Client: The target is a bacterial BFN domain-containing protein: MVPLKVLTLVVAGPTQPSVLVLQPVEDSPAGKSRIIPIWVGPTEAAQIGMALEHVKLERPMTHDLFLDALTNLDARIDSVVIYQARGQVFFSHLILSQAGRLISLDARPSDAVSLALRQDAPLYIEEAVLDSASFPFLFRGEQQTEAELAEFKTFLDHISPEDFGGIEGL

The starting minibinder is: SIEEFIIILAALINPDLRPELKEGDVYEFETVDGKPVRIKILRNDEKELLAKIEVDDVWYALVYNVSSGIITLEPRKR

The predicted pose of the binder on its target:
């Protein structure tokens, strides 16, 4: 299993779809980085965004209330594992720990990641899913400005134009 | 593809590339289908990246907040 981090959350508006972009924590020294784009709805994006910004509300929202319930039951989030991709839809396990027992729940990645971020719980993806569902990220951990800019421009030459016209708000 | 657009956005905020993006820089290219794409860097500092992305007859205001990691896109019409 490969550990992931949140690279970014792309928000287009309160009624538009958003994208959660995940990336392996350890980039390959061989110059290959991968990203995993996960589509999320506006409500899910707001929850993830609040977790990323560490927003505290006077009344707990559903995700915060869920974690309060776990804490009061002496449980915590152990990890999130993305285990399957089918087309552009990803599937995850939300793994809880209670008294040394692991409990696996089926969860949408948007919910699982949102909860995990609030508790700094680790995110993982199975290698087969990473290999099949990720996209190459052109830039490595060490900067080679001219060469990396040339690779970036070459990558841009291969992008399909239908992608820009098919989604309201993008 | 939309995934390819997301990869462009991810590249713009890459910590290895973003510091090399200078205010006023313009990146122009055509998609495989011949549609023009233009990216203009408006501001780039330790706190945020501001850019204008033009695709065909639509443009987007991009705001990247470095501390949160959130990209906000606001589509504009001509």
């Amino acid at each position: 299993m490969v550990p992931l981090k949140v690279l970014t959350l792309v928000v287009a508006g309160p009624t538009q779809p958003s994208v959660l972009v995940l990336q392996p924590v350890e980039d390959s020294p061989a110059g290959k980085s991968r990203i995993i784009p996960i589509w999320v709805g506006p409500t899910e994006a707001a929850q993830i965004g609040m977790a990323l910004e560490h927003v505290k509300l006077e009344r707990p929202m559903t995700h915060d209330l869920f974690l309060d319930a776990l804490t009061n039951l002496d449980a915590r989030i152990d990890s999130v594992v993305i285990y399957q991709a089918r087309g552009q839809v990803f599937f995850s396990h939300l793994i809880l720990s209670q008294a040394g027992r692991l409990i696996s729940l089926d969860a949408r990645p948007s919910d699982a990641v949102s909860l995990a971020l609030r508790q700094d719980a680790p995110l993982y993806i199975e290698e087969a899913v990473l290999d099949s569902a990720s996209f190459p990220f052109l830039f490595r951990g060490e900067q080679q400005t001219e060469a990396e800019l040339a690779e970036f421009k070459t990558f841009l030459d291969h992008i399909s134009p239908e992608d820009f016209g098919g989604i309201e708000g993008l | 593809s939309i995934e390819e657009f997301i990869i462009i956005l991810a590249a713009l905020i890459n910590p290895d590339l973003r510091p090399e993006l200078k205010e006023g820089d313009v990146y122009e290219f055509e998609t495989v289908d011949g549609k023009p794409v233009r990216i203009k860097i408006l501001r780039n500092d330790e706190k945020e990246l501001l850019a204008k992305i033009e695709v065909d007859d639509v443009w987007y205001a991009l705001v990247y907040n470095v501390s949160s990691g959130i990209i906000t896109l606001e589509p504009r019409k001509r």

Where do they meet?

Consultant: The binder's fifth strand pairs with the target strand spanning Thr8 to Val11, while its first helix lies against mostly hydrophobic target residues. All structures and outcomes here are computed, with no binding measured. Each trial modifies the baseline, the best binder so far.

Client: Is predicted binding gained or reduced with I71V?

Consultant: Reduced, by prediction. Binder Ile71 packs against target Thr8 and Val10 and makes backbone hydrogen bonds to Leu9 and Val11. The variant has no reliable pose, but valine plausibly gives up some packing and offers nothing in exchange.

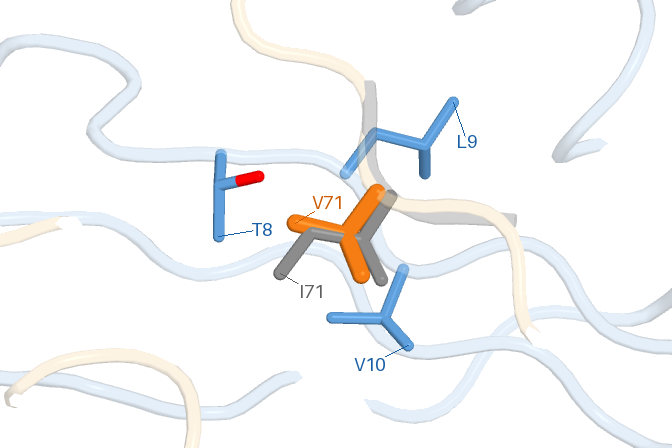
I71V near target Thr8, Leu9 and Val10, with the old side chain gray, the new one orange and target residues blue. Throughout, dashed lines are the polar contacts of just the one model drawn; some don't hold up in repeat predictions, and the text doesn't count them.

Client: Is the variant with I71V plus L73N expected to bind less well than the baseline?

Consultant: Yes, much weaker binding is predicted. Binder Leu73 covers target Val10 and pairs its backbone with Val11. No dependable pose emerges, but the drop exceeds that of I71V alone, suggesting that polar asparagine suits this hydrophobic spot poorly.

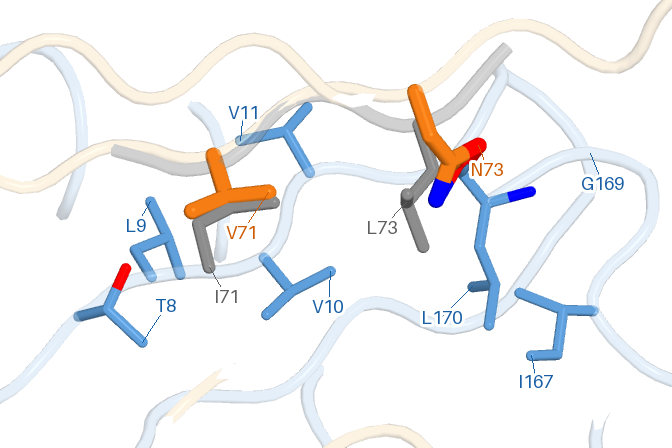
I71V and L73N near target Thr8 to Val11.

Client: Do I7M and E20P disrupt association?

Consultant: Yes, predicted association suffers. In the helix, binder Ile7 contacts target Ile35, Phe135 and Phe155; in a shifted pose, methionine keeps Phe135 but swaps the others for Phe137. Binder loop residue 20 stops grazing target Gln143. Either substitution could be responsible.

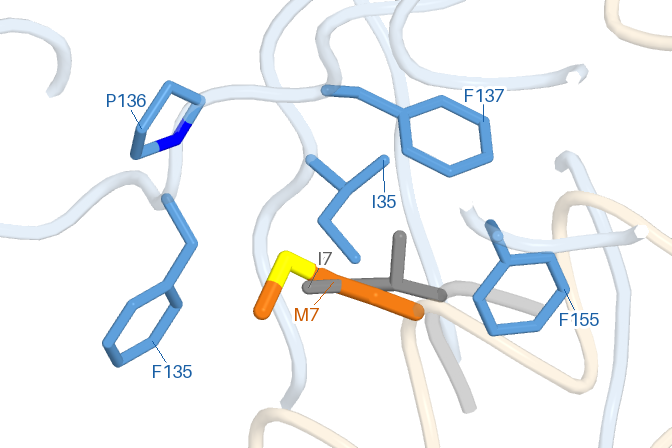
I7M near target Ile35, Phe135, Phe137 and Phe155.

Client: Is the variant with F5L and E20P predicted to bind less or more avidly?

Consultant: Less avidly, the model predicts. Binder Phe5 rests on target Leu170, and the variant cannot be placed confidently. Proline, which restricts the backbone, features in this setback and the previous one, but is never tested alone.

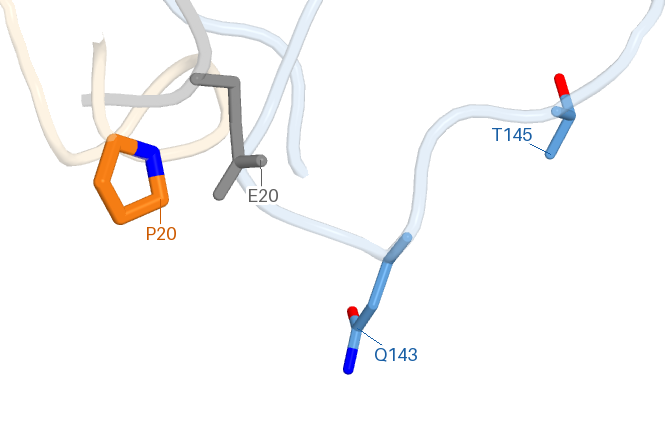
E20P near target Gln143 and Thr145.

Client: Is computed binding gained or reduced with I70R and P75Y?

Consultant: Greatly reduced in the prediction, with no trustworthy pose. On the pairing strand, binder Ile70 lies against target Gly49 and Glu53, while Pro75 only brushes Ala12. Arginine may fit that close approach badly despite the nearby acid, though tyrosine could also contribute.

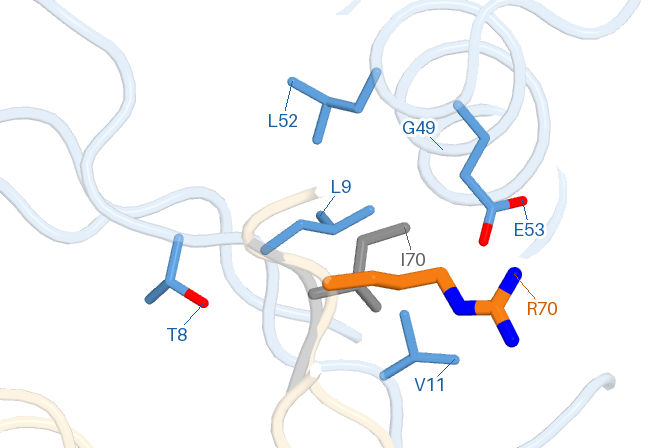
I70R, overlaid on the baseline pose, near target Gly49, Leu52 and Glu53.

Client: Is weaker binding predicted with F5Y and E20A?

Consultant: No, comparable binding is expected. Binder Tyr5 loses the contact with target Leu170, while Ala20 picks up target Leu149. These changes may cancel, or both may matter little. The baseline stands.

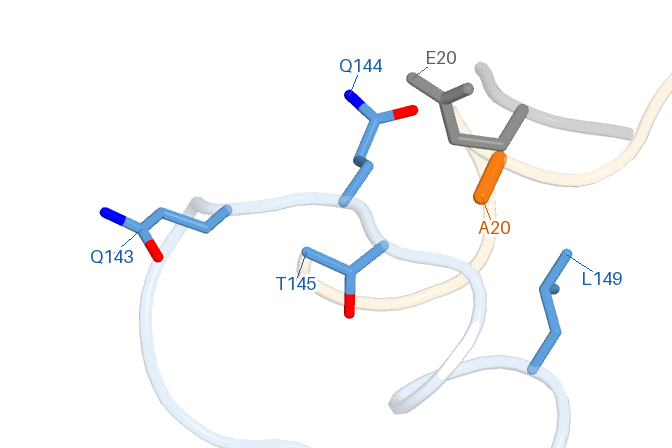
E20A near target Gln143 and Leu149.

Client: Do F29I, Y60I and L73R disrupt association?

Consultant: Yes, modelled association weakens and the pose becomes uncertain. Binder Phe29 has no stable target contact, Tyr60 touches target Leu170, and Leu73 covers target Val10. A charge beside that valine is a plausible culprit, echoing L73N, but blame cannot be assigned.

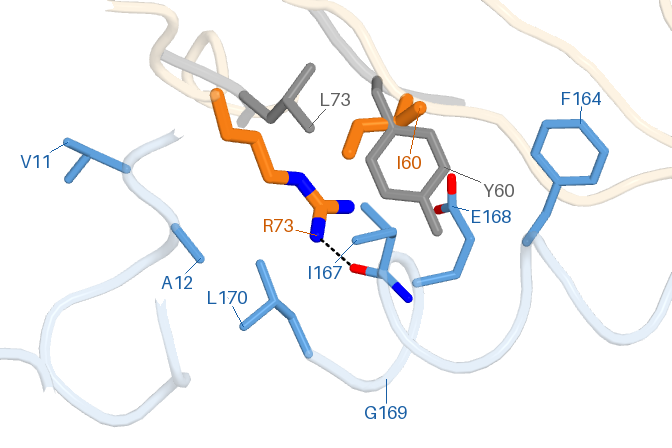
L73R and Y60I near target Val11, Ala12 and Leu170.

Client: With E4D, L12I and F29L, is it expected to bind less or more avidly?

Consultant: Less avidly, by prediction. Binder helix residue 4 loses a glancing contact with target Ile159, while positions 12 and 29 make no lasting contact before or after. The pose moves, but these contacts hardly explain the loss.

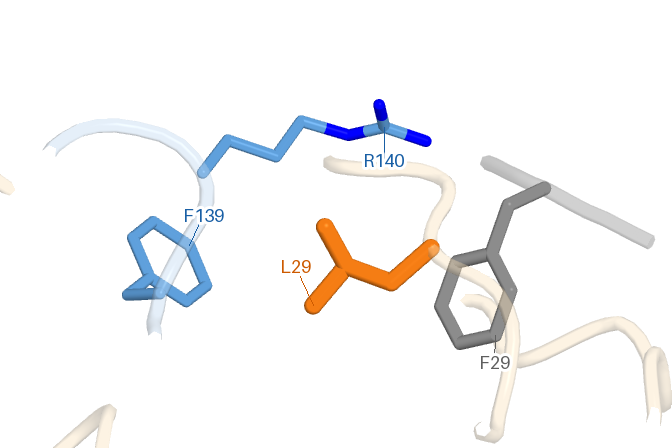
F29L near target Phe139 and Arg140, with the old binder overlaid on the new pose.

Client: Is modelled binding gained or reduced with I6R, I71Q and P75V?

Consultant: Predicted binding is sharply reduced, with no convincing pose. Binder Ile6 sits on target Val19 and Ile71 on Thr8 and Val10, while Pro75 is peripheral. Long polar side chains probably suit the two packed positions poorly, though their effects are inseparable.

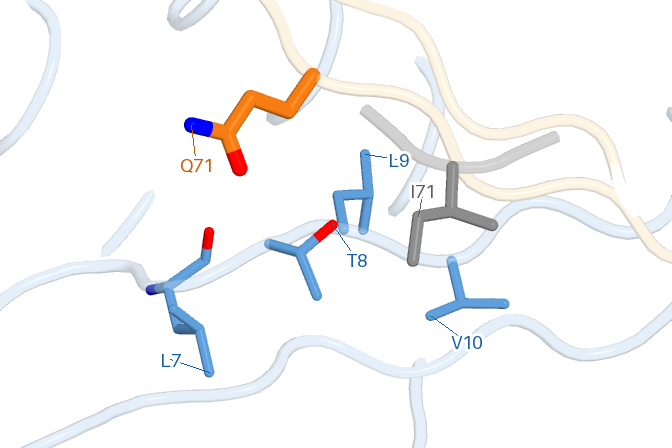
I71Q, overlaid on the baseline pose, near target Leu7 to Val10.

Client: Is the N14E variant expected to bind less well than the baseline?

Consultant: No, better binding is predicted, and this becomes the baseline. Binder residue 14, just past the helix, touches target Phe137 both before and after. The pose shifts, and that shared contact does not explain the gain.

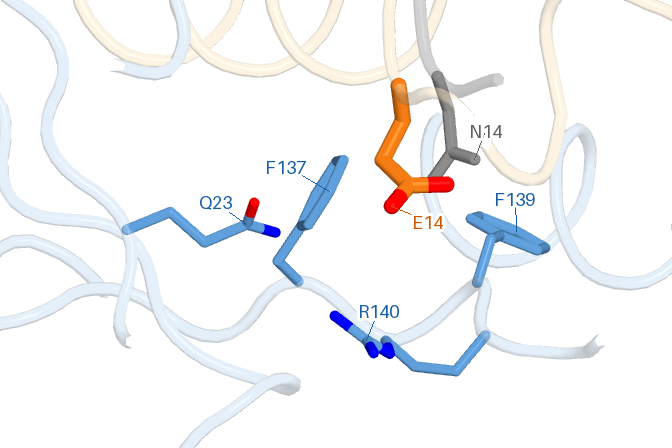
N14E near target Gln23, Phe137, Phe139 and Arg140.

Client: Do I13V, V32P and I71T disrupt association?

Consultant: No, predicted association improves, and all three are carried forward. Binder Val13 retains target Leu7 and Thr8, while loop residue 32 moves from target Ile159 and Ser160 to His158. Binder Thr71 keeps the strand pairing and Val10 packing, and adds hydrogen bonding to target Thr8. Its hydroxyl may supply what similarly sized valine lacks, though no variant isolates it.

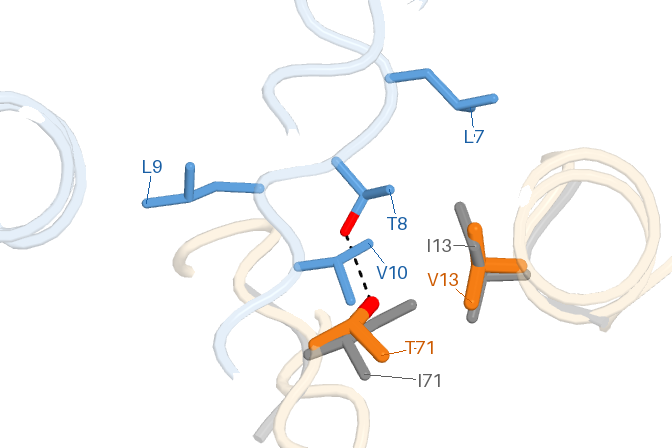
I71T and I13V near target Leu7 to Val10.

Client: Is the L17M variant predicted to bind less or more avidly?

Consultant: About equally avidly in the model, so it is not kept. This binder loop residue retains target Phe139 and additionally reaches Leu149, showing that an extra contact need not bring a gain.

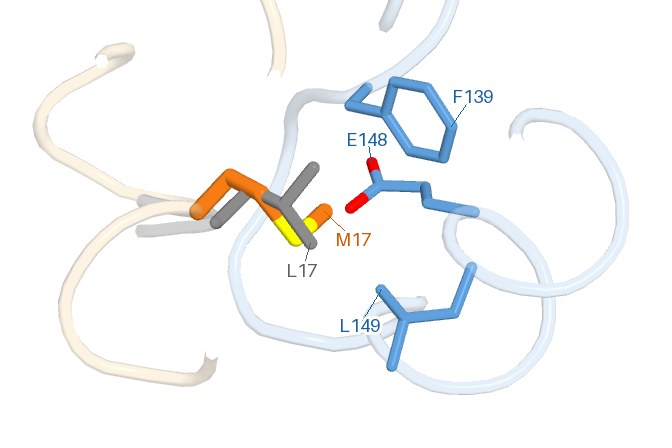
L17M near target Phe139, Glu148 and Leu149.

Client: Is computed binding gained or reduced with E74F, P75M and R76S?

Consultant: Neither; predicted binding is essentially unchanged, and the baseline stays. Binder residue 74 stops skimming target Gly169, residue 75 trades Gly169 and Leu170 for Glu168, and residue 76 stays clear. This end of the strand appears tolerant.

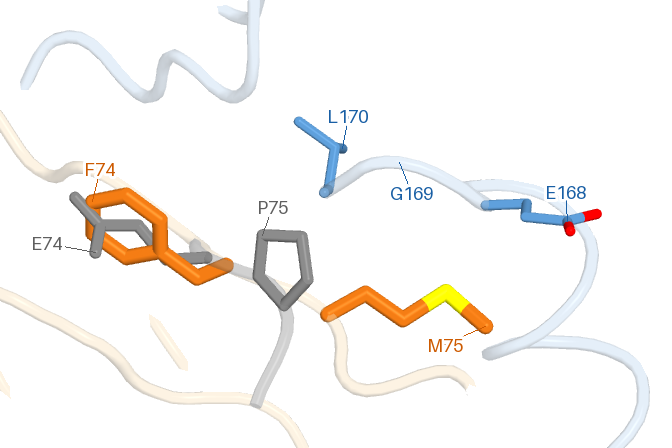
P75M and E74F near target Glu168, Gly169 and Leu170.

Client: Is weaker binding predicted with E3F, L9Y and T71R?

Consultant: Yes, far weaker binding is predicted, without a reliable pose. Binder Glu3 hydrogen-bonds to target Gln88, which phenylalanine's side chain cannot do. Binder Leu9 and Thr71 both touch target Val10, where bulkier tyrosine and arginine could crowd the interface. Any of the three may contribute.

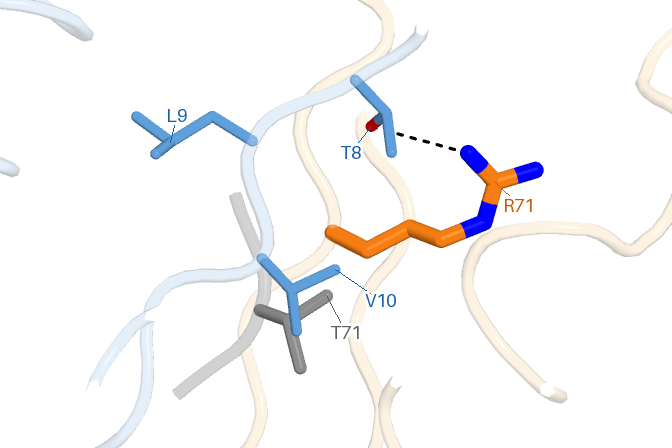
T71R near target Thr8, Leu9 and Val10.

Client: Do I7V and K35M disrupt association?

Consultant: No, association is predicted to strengthen, and both join the baseline. Binder residue 7 leaves target Phe135 and Phe155 and only grazes Ile35 and Leu138, while binder strand residue 35 loses target Pro161. The pose shifts, so a smaller residue 7 might let the helix settle differently, but the contacts do not explain the gain.

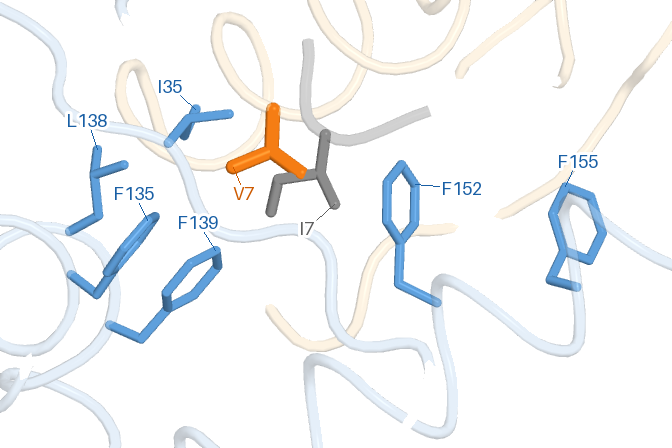
I7V near target Ile35, Phe135, Leu138 and Phe155.

Client: With I2E, L17F and T72V, is it expected to bind less or more avidly?

Consultant: Far less avidly, by prediction, and the pose is unresolved. Binder Ile2 packs against target Trp39, whereas Leu17 now has no persistent contact and Thr72 merely skims target Val11. Putting a charge against tryptophan is the likeliest cause, though unproven.

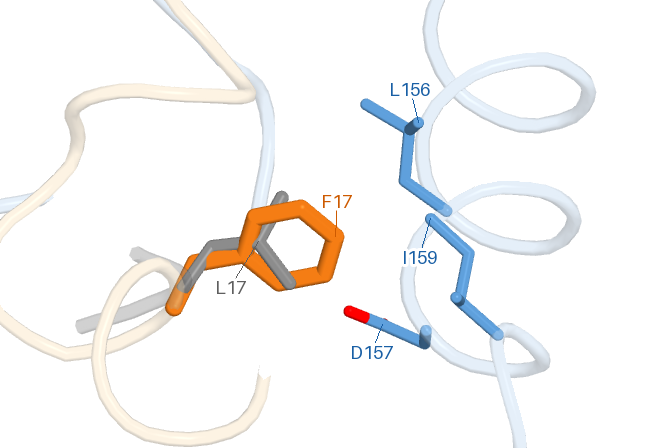
L17F, overlaid on the baseline pose, near target Leu156, Asp157 and Ile159.

Client: Which design is best overall?

Consultant: The one carrying I7V, I13V, N14E, V32P, K35M and I71T, predicted to bind far better than the start, with a confidently modelled interface: SIEEFIVILAALVEPDLRPELKEGDVYEFETPDGMPVRIKILRNDEKELLAKIEVDDVWYALVYNVSSGITTLEPRKR

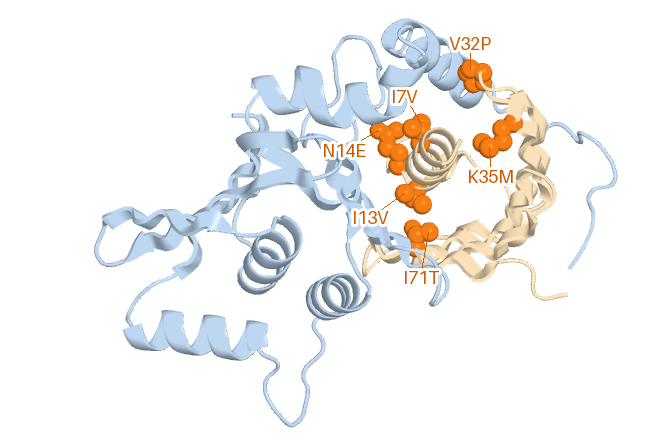
The final complex, with the target pale blue, the binder pale orange and the substituted side chains as orange spheres.

Client: What does this target want from a binder?

Consultant: The predictions favor a strand whose residues 69, 71 and 73 pair with target Leu9 and Val11. Along it, they favor Ile70 against target Gly49, Leu52 and Glu53, a compact hydrogen-bonding Thr71 beside target Thr8, and hydrophobic Leu73 over target Val10.

In the binder's helix, they favor aliphatic side chains: Ile2 and Ile6 on target Trp39, Leu9 on Val10, and Val13 on Leu7 and Thr8, with a small residue at 7. Binder Glu14 helps, and in the final pose hydrogen-bonds to target Gln23. Binder Val26, Tyr27 and Phe29 also meet hydrophobic residues near the target's C-terminus in that pose.

The predictions discourage charged or long polar side chains at the packed positions, asparagine at 73, valine at 71 and possibly proline at 20, although much of that evidence comes from combined substitutions.